# Fitting a nanobody to a strand edge and an acidic helix

An exposed β-strand beside an acidic helix poses a double chemical problem. The strand offers backbone hydrogen bonds that demand precise alignment, while the helix carries carboxylates that are costly to pull out of water. The target here, a phospholipid binding protein from Legionella, presents such a site. All structures and binding outcomes below came from computation, and none was measured.

Target sequence: MRINLFRKLFLTMIFTLLMGCQGYNAAGGIFNFPLQSSDESLQAAVSETLRNHKLLRDAPLHVEVANGVVYLSGYVKTIRQSDTAAELAGKINGVKYVQNDIVVRK

Starting nanobody: DVQLVESGGGLVQAGGSLRLSCAASGFISNIGGMYWGRQAPGKGREWVSGIRGGWKIRYYASSVKGRFTISRDNAKNTLYLQMNNLKPEDTALYYCATERRVNIDDSRYLSYWGQGTQVTVSS

The predicted pose of the binder on its target:
């Protein structure tokens, strides 16, 4: 959604003026608040991670994020692909948990 | 080596809510995942919801998505199933179990079940 991306960038620009002296390593000190939605940044990070993984890059996977929860859907050929996608998504900083709705279809 | 005790079942009207608990004790540190299953009268067992991957990866059957939420309290070794918007079709004996999903080459299985807790949803 172009409107959501624009609003996210706008809020990020405002927040840089508040740059303090300490890195929050929940890393969020600069971008946590008042970020439009950390969900959009999580969605981008998860999606990029899955697209870059050789087991997953050709699989028709969908990523949605709401309230820090990652929802994975789509189709893979093997259980290993499904598990790999969920594990990768769950390792991304800021993800509360992953709901794995991927369908395994040989 | 693992003991699982379910609680929180009961009789509830359609549209209502229940929260099931599964207290786990014993040798639980090596369990890769846990899940809720259910068995309706005269039917086979149905997998409902599971949790894996350091308790961070959650799975739901299509029949319960958006209505049920699985979670775990690591401090209490307790698995939960929050069930909202209950339907008569949800009537079943609900049990928690360990899940050890391995590839087909792993011949070792750790499978433990609780006794179950009855959920009855009246129309």
């Amino acid at each position: 959604m172009r409107i959501n991306l624009f609003r996210k960038l706008f809020l990020t620009m405002i927040f840089t003026l508040l740059m303090g002296c300490q890195g929050y390593n929940a890393a969020g000190g600069i971008f946590n608040f008042p970020l439009q939605s950390s969900d959009e940044s999580l969605q981008a990070a998860v999606s990029e991670t899955l697209r870059n993984h050789k087991l997953l890059r050709d699989a028709p996977l969908h990523v949605e994020v709401a309230n820090g929860v990652v929802y994975l859907s789509g189709y893979v050929k093997t259980i290993r692909q499904s598990d790999t996608a969920a594990e990768l998504a769950g390792k991304i900083n800021g993800v509360k948990y992953v709901q794995n709705d991927i369908v395994v279809r040989k | 080596d693992v003991q699982l005790v379910e609680s929180g079942g009961g009789l509830v009207q359609a549209g209502g809510s229940l929260r099931l608990s599964c207290a786990a004790s014993g040798f639980i540190s090596n369990i890769g995942g846990m899940y809720w299953g259910r068995q309706a009268p005269g039917k086979g067992r149905e997998w409902v919801s599971g949790i894996r991957g350091g308790w961070k990866i959650r799975y739901y059957a299509s029949s319960v998505k958006g209505r049920f939420t699985i979670s775990r309290d690591n401090a209490k070794n307790t698995l939960y199933l929050q069930m909202n918007n209950l339907k008569p079709e949800d009537t079943a004996l609900y049990y928690c179990a360990t899940e050890r999903r391995v590839n087909i080459d792993d011949s070792r299985y750790l499978s433990y079940w609780g006794q179950g807790t009855q959920v009855t949803v009246s129309s």

Numbering runs sequentially along each chain, without an antibody scheme. Initially, the binder's CDR2 loop paired with the target strand at Val98 and Asn100, and binder Arg52 formed a salt bridge with Asp83 on the target helix. Each trial edited the best design so far, called the parent.

## Trial 1

Lys56→Leu, Ile57→Met and Arg58→Phe changed CDR2. Lys56 had hydrogen-bonded to the target backbone at Gly90, Val95 and Val98, Ile57 had touched target Ala86 and Glu87, and Arg58 had paired with the strand, resting on target Tyr97. Probably, these edits left the modelled binder holding the target less tightly. No reliable pose emerged, so the cause stayed uncertain.

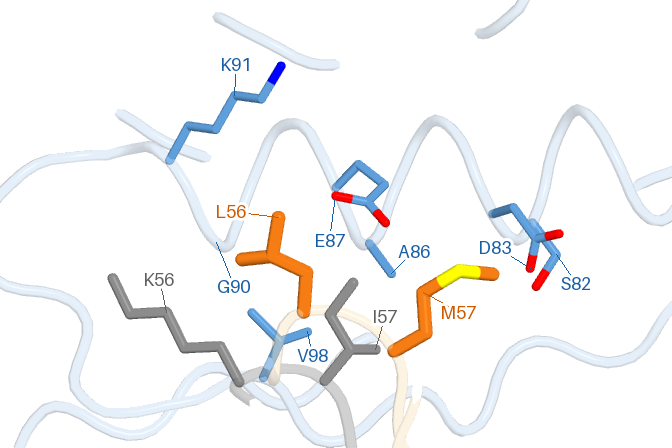
Lys56→Leu and Ile57→Met overlaid on the parent's pose, with old side chains gray, new ones orange and target residues, including Ala86, Glu87 and Val98, blue. Throughout, dashed lines are the polar contacts of just the one model drawn; some don't hold up in repeat predictions, and the text doesn't count them.

## Trial 2

Lys56→Val, Ile57→His and Arg58→Tyr replaced the same strand and helix contacts. Under these edits, predicted binding was worse. The variant could not be placed confidently, though valine plainly lacks lysine's hydrogen-bonding amine.

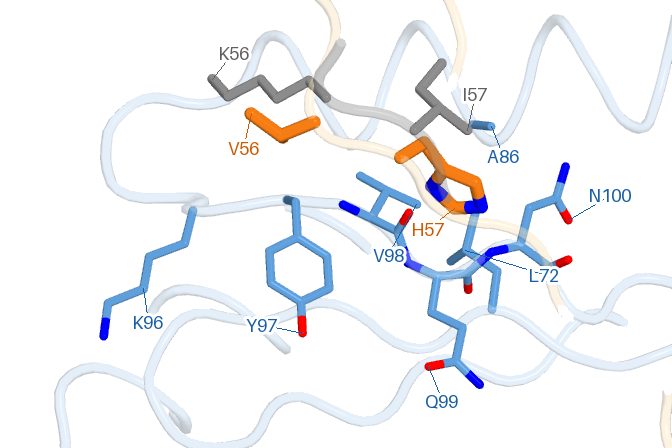
Lys56→Val and Ile57→His overlaid near target Ala86, Tyr97 and Val98.

## Trial 3

Val102→Arg and Ile104→Asp altered CDR3 residues that had no lasting target contact. Basically, the pair pushed predicted binding upward, and both were carried forward. Arg102 formed a salt bridge with target Asp83, while Asp104 found no stable partner. The charge pairing plausibly helped, but neither edit was tested alone.

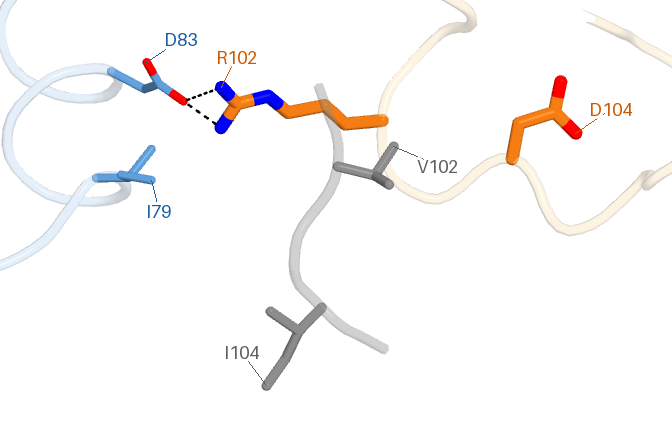
Val102→Arg and Ile104→Asp with target Ile79 and Asp83.

## Trial 4

Ile57→Phe enlarged the side chain against target Ala86 and Glu87, and Arg58→Ala trimmed the one on target Tyr97. With these edits, the computed association seemed to deteriorate sharply. Without a dependable pose, crowding at the helix and lost packing at the strand were only possibilities.

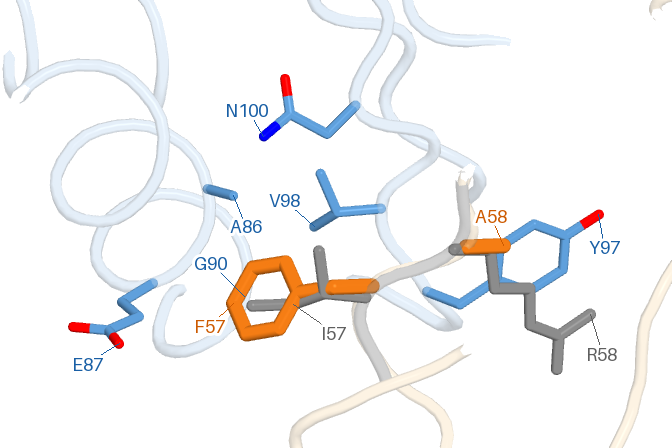
Ile57→Phe and Arg58→Ala overlaid near target Ala86, Glu87 and Tyr97.

## Trial 5

Lys56→Glu reversed a charge beside the backbone of target Gly90 and Val95, and Arg102→Gly removed a partner of target Asp83. With both, the predictions suggested, the binder might well bind far less avidly. Its placement was unresolved, but glutamate would be expected to suit backbone carbonyls poorly.

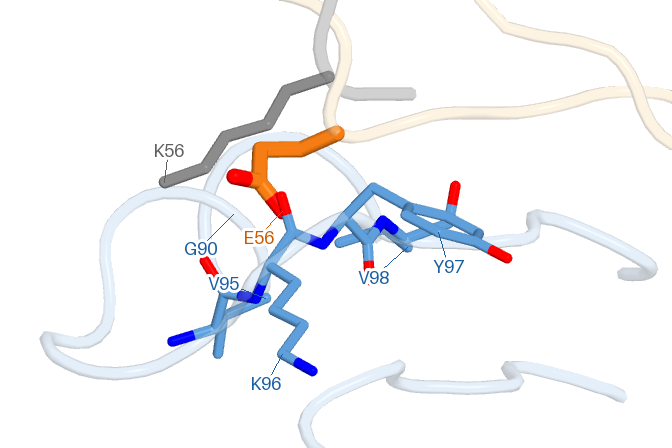
Lys56→Glu overlaid near target Gly90, Val95 and Lys96.

## Trial 6

Ile57→Asp changed the residue against target Ala86 and Glu87, while Arg102→Gly again removed a bridge to target Asp83. With these edits, the design likely ranked far below the parent in predicted binding. No trustworthy pose resulted. Adding an acid while removing a base may have made the acidic helix repellent.

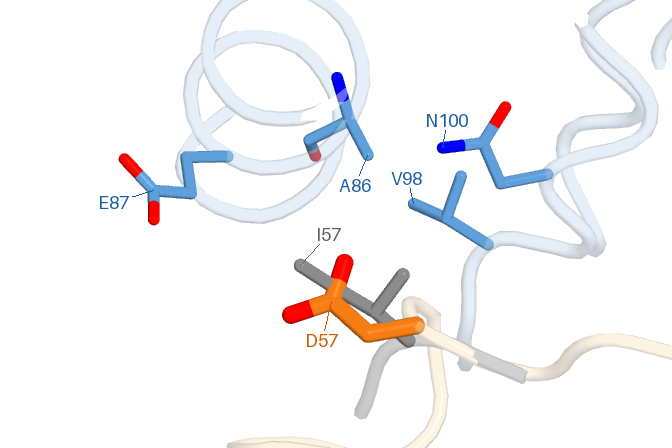
Ile57→Asp overlaid near target Ala86 and Glu87.

## Trial 7

Lys56→Ser and Ile57→Tyr changed the contacts with the target's backbone and helix, and Tyr59→Phe altered a residue hydrogen-bonded to target Asn100. Probably, the trio left the modelled binder attached much less tightly. The geometry was too uncertain to say why.

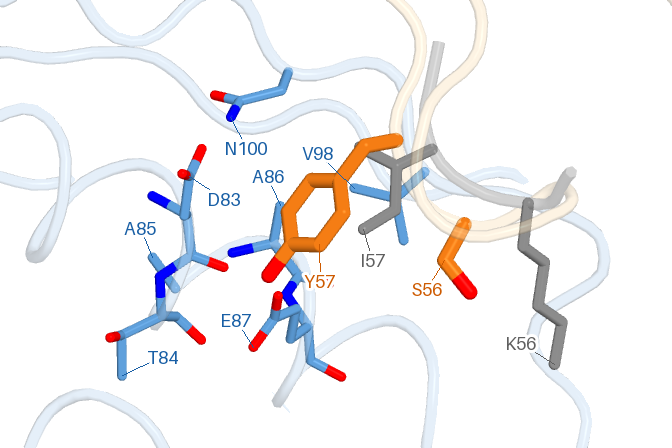
Lys56→Ser and Ile57→Tyr overlaid near target Asp83, Ala86 and Glu87.

## Trial 8

Lys56→Phe and Arg58→Gln replaced the two strand-pairing residues, both of which leaned on target Tyr97. Under these edits, computed binding was far worse. No clear pose formed. Both replacements retain the backbone groups needed for pairing, which suggests that the original side chains contributed too.

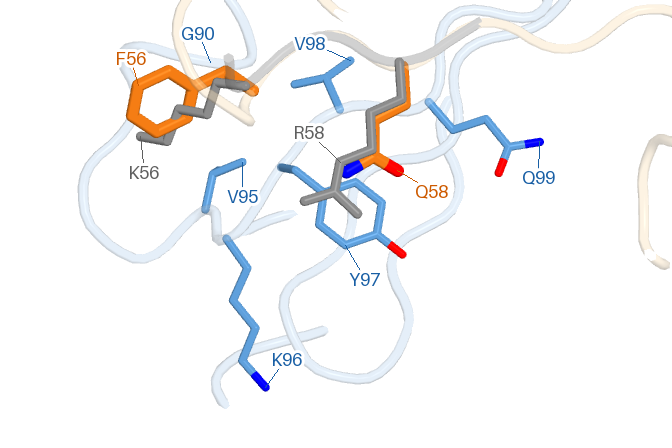
Lys56→Phe and Arg58→Gln overlaid near target Val95, Tyr97 and Val98.

## Trial 9

Lys56→Gln, Ile57→Leu and Arg58→Ser rewrote the segment touching target Gly90, Ala86 and Tyr97. Basically, they pushed predicted binding steeply downward. New contacts could not be assigned, although losing two long, positive side chains may have mattered.

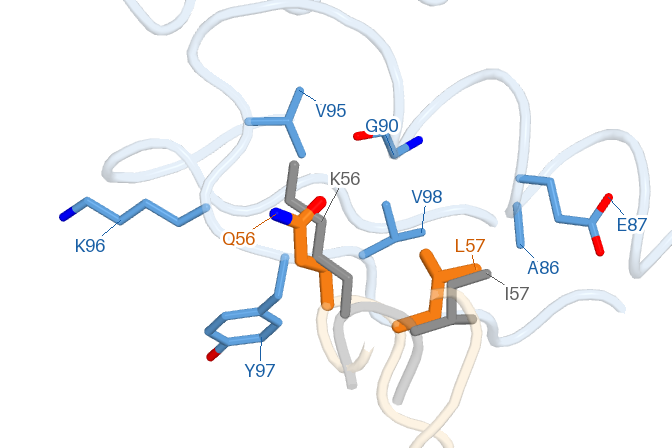
Lys56→Gln and Ile57→Leu overlaid near target Ala86, Gly90 and Tyr97.

## Trial 10

Ile57→Thr added polarity where the binder met target Ala86 and Glu87, and Arg58→Glu reversed the charge over target Tyr97. With this pair, the modelled association seemed to deteriorate greatly. The pose was unreliable, but a carboxylate would generally suit an aromatic face less well than arginine does.

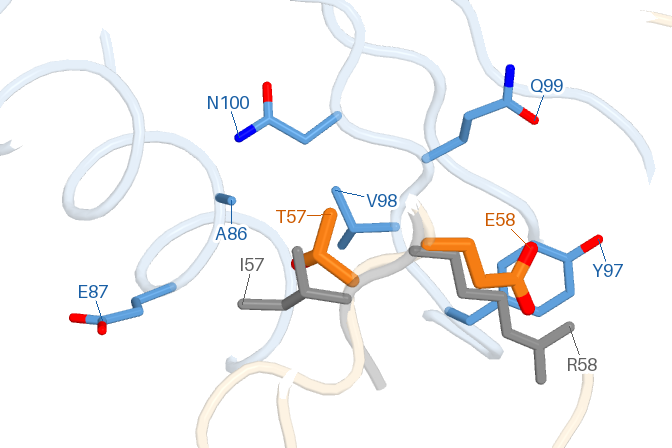
Ile57→Thr and Arg58→Glu overlaid near target Ala86, Glu87 and Tyr97.

## Trial 11

Arg58→Leu and Tyr59→Thr shortened the side chains lying against target Tyr97 and Asn100, respectively. With these edits, the binder might well bind less avidly, according to the prediction. Reduced coverage of the strand was a possible cause, with no firm pose to confirm it.

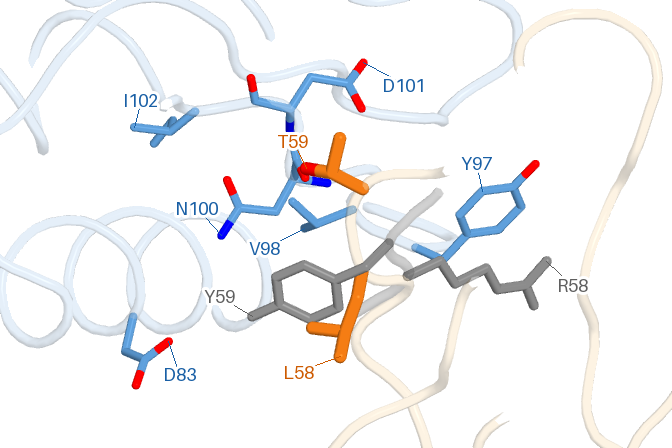
Arg58→Leu and Tyr59→Thr overlaid near target Tyr97 and Asn100.

## Trial 12

Ile57→Val removed one carbon beside target Ala86 and Glu87. It came with Asn30→Ser in CDR1 and Ser111→Asp in CDR3, at positions without persistent target contacts. With all three, the design likely ranked far above the parent in predicted binding, and it became the new parent.

Val57 rested on target Ala86 alone, while Ser30 and Asp111 made no stable contact. Binder Arg52 now bridged both Asp83 and Glu87 on the target. Binder Arg102 lost its bridge to Asp83, and binder Arg108 settled against target Ile79. The smaller valine may have given Arg52 room to reach Glu87, although the other edits could have helped by shaping the loops.

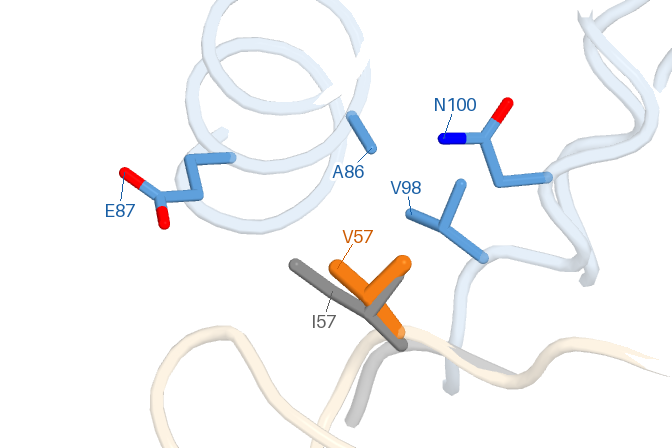
Ile57→Val with target Ala86, Glu87, Val98 and Asn100.

## Trial 13

Gly53→Arg enlarged a CDR2 residue that grazed target Glu87, Arg58→Phe changed the contact with target Tyr97, and Arg108→Asp replaced a CDR3 residue that lay on target Ile79 and bridged Asp83. Probably, these edits left the modelled binder gripping far less tightly. No convincing pose emerged, though repulsion between binder Asp108 and target Asp83 could have contributed.

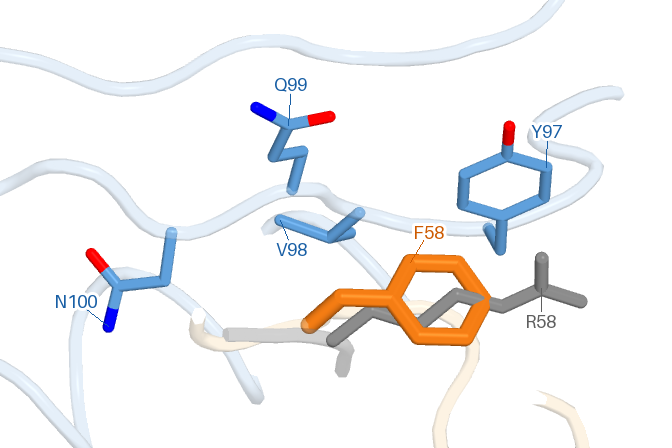
Arg58→Phe overlaid near target Tyr97, Val98 and Gln99.

## Trial 14

Asp104→Tyr changed a residue that only brushed target Arg80, and Arg108→Ile replaced the partner of target Ile79 and Asp83. Under these edits, predicted binding was worse. Tyr104 lay against Arg80, Ile108 made no lasting contact, and binder Arg102 regained its bridge to Asp83. Those gains may have partly offset the loss of Arg108.

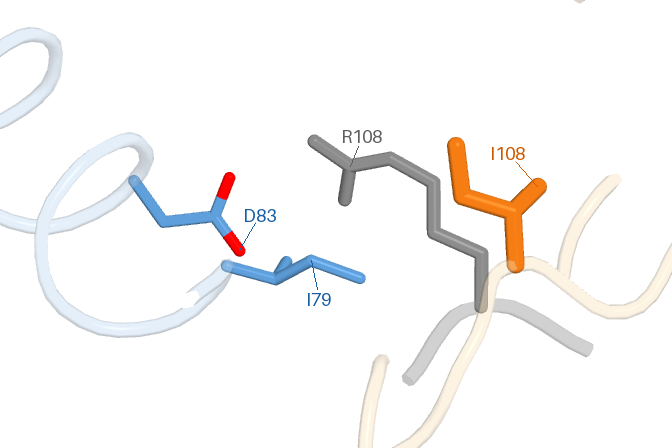
Arg108→Ile with target Ile79 and Asp83.

## Trial 15

Arg58→Ser shortened the residue on target Tyr97, Asp105→Ile changed a CDR3 position with no regular contact, and Arg108→Lys swapped the base beside target Ile79 and Asp83. Basically, the combination pushed computed binding far downward. The pose was indeterminate, and the accompanying edits obscured whether lysine could stand in for Arg108.

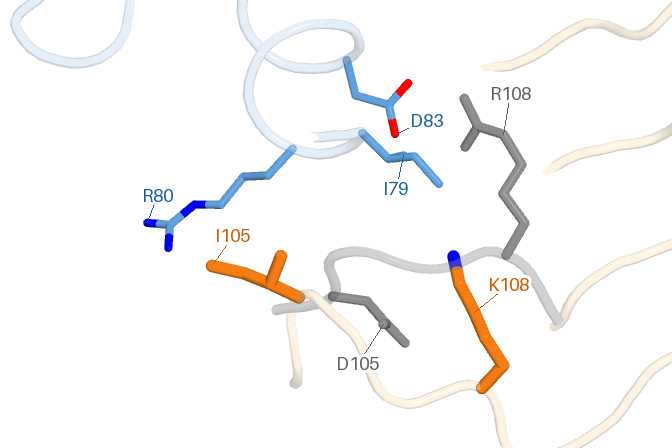
Arg108→Lys and Asp105→Ile overlaid near target Ile79, Arg80 and Asp83.

## Trial 16

Arg52→Ser removed the side chain bridging target Asp83 and Glu87, and Arg108→Tyr replaced the other arginine on Asp83. With these edits, the predicted association seemed to deteriorate severely. No reliable structure resulted, but leaving the helix's acids without these partners was a plausible cause.

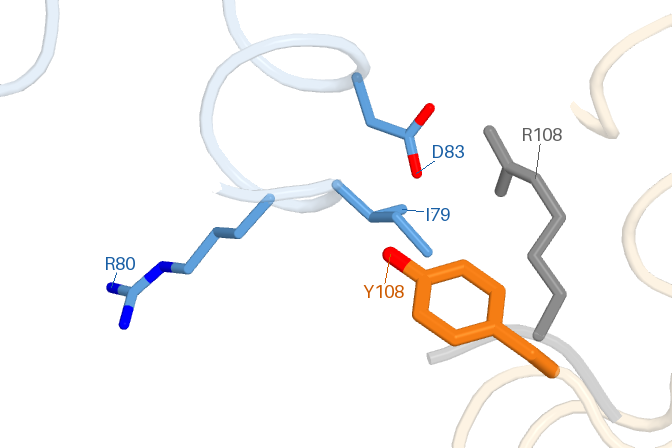
Arg108→Tyr overlaid near target Ile79, Arg80 and Asp83.

## Trial 17

Asp106→Met changed a CDR3 residue that skimmed target Thr78, Ile79 and Arg80, and Arg108→Phe replaced the contact with target Ile79 and Asp83. With both, the modelled binder might well bind much less avidly. Neither new residue held a contact. Binder Arg52 also lost its bridge to target Glu87, and binder Lys56 its packing against target Gly90, suggesting that the disturbance spread to CDR2.

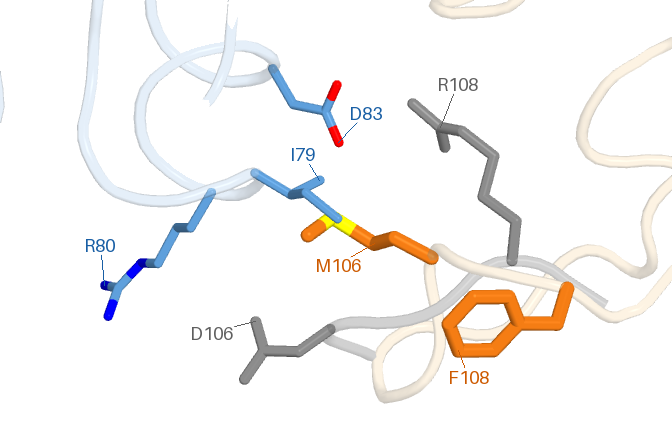
Asp106→Met and Arg108→Phe near target Ile79, Arg80 and Asp83, with the parent overlaid on the new pose.

## What this target wants from a binder

The best design came from trial 12 and ranked far above the start in predicted binding. It carried Asn30→Ser, Ile57→Val, Val102→Arg, Ile104→Asp and Ser111→Asp.

Final sequence: DVQLVESGGGLVQAGGSLRLSCAASGFISSIGGMYWGRQAPGKGREWVSGIRGGWKVRYYASSVKGRFTISRDNAKNTLYLQMNNLKPEDTALYYCATERRRNDDDSRYLDYWGQGTQVTVSS

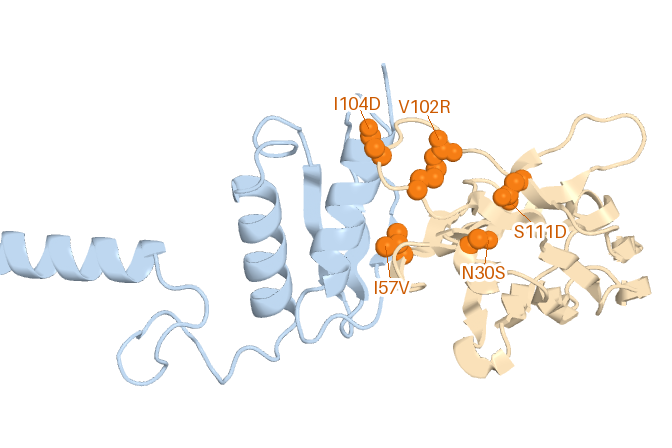
The final complex, with the target pale blue, the binder pale orange and side chains that differ from the start as orange spheres.

Along the strand, the predictions favored backbone pairing through binder Lys56 and Arg58, whose long, positive side chains reached the target backbone at Gly90 and Val95 and the ring of target Tyr97, respectively. Binder Tyr59 hydrogen-bonded to target Asp83 and Asn100. From the binder's framework, Tyr60 rested on target Gln99 and Lys65 bridged target Asp101.

At the helix, they favored a small, nonpolar binder Val57 against target Ala86, with binder Arg52 pairing with target Asp83 and Glu87, and binder Arg108 engaging target Asp83 and Ile79.

Because edits always came in groups, individual preferences remain inferences. Still, the predictions argued against bulky or polar residues at binder position 57, and against every combination tried that gave up Arg52, Lys56, Arg58 or Arg108.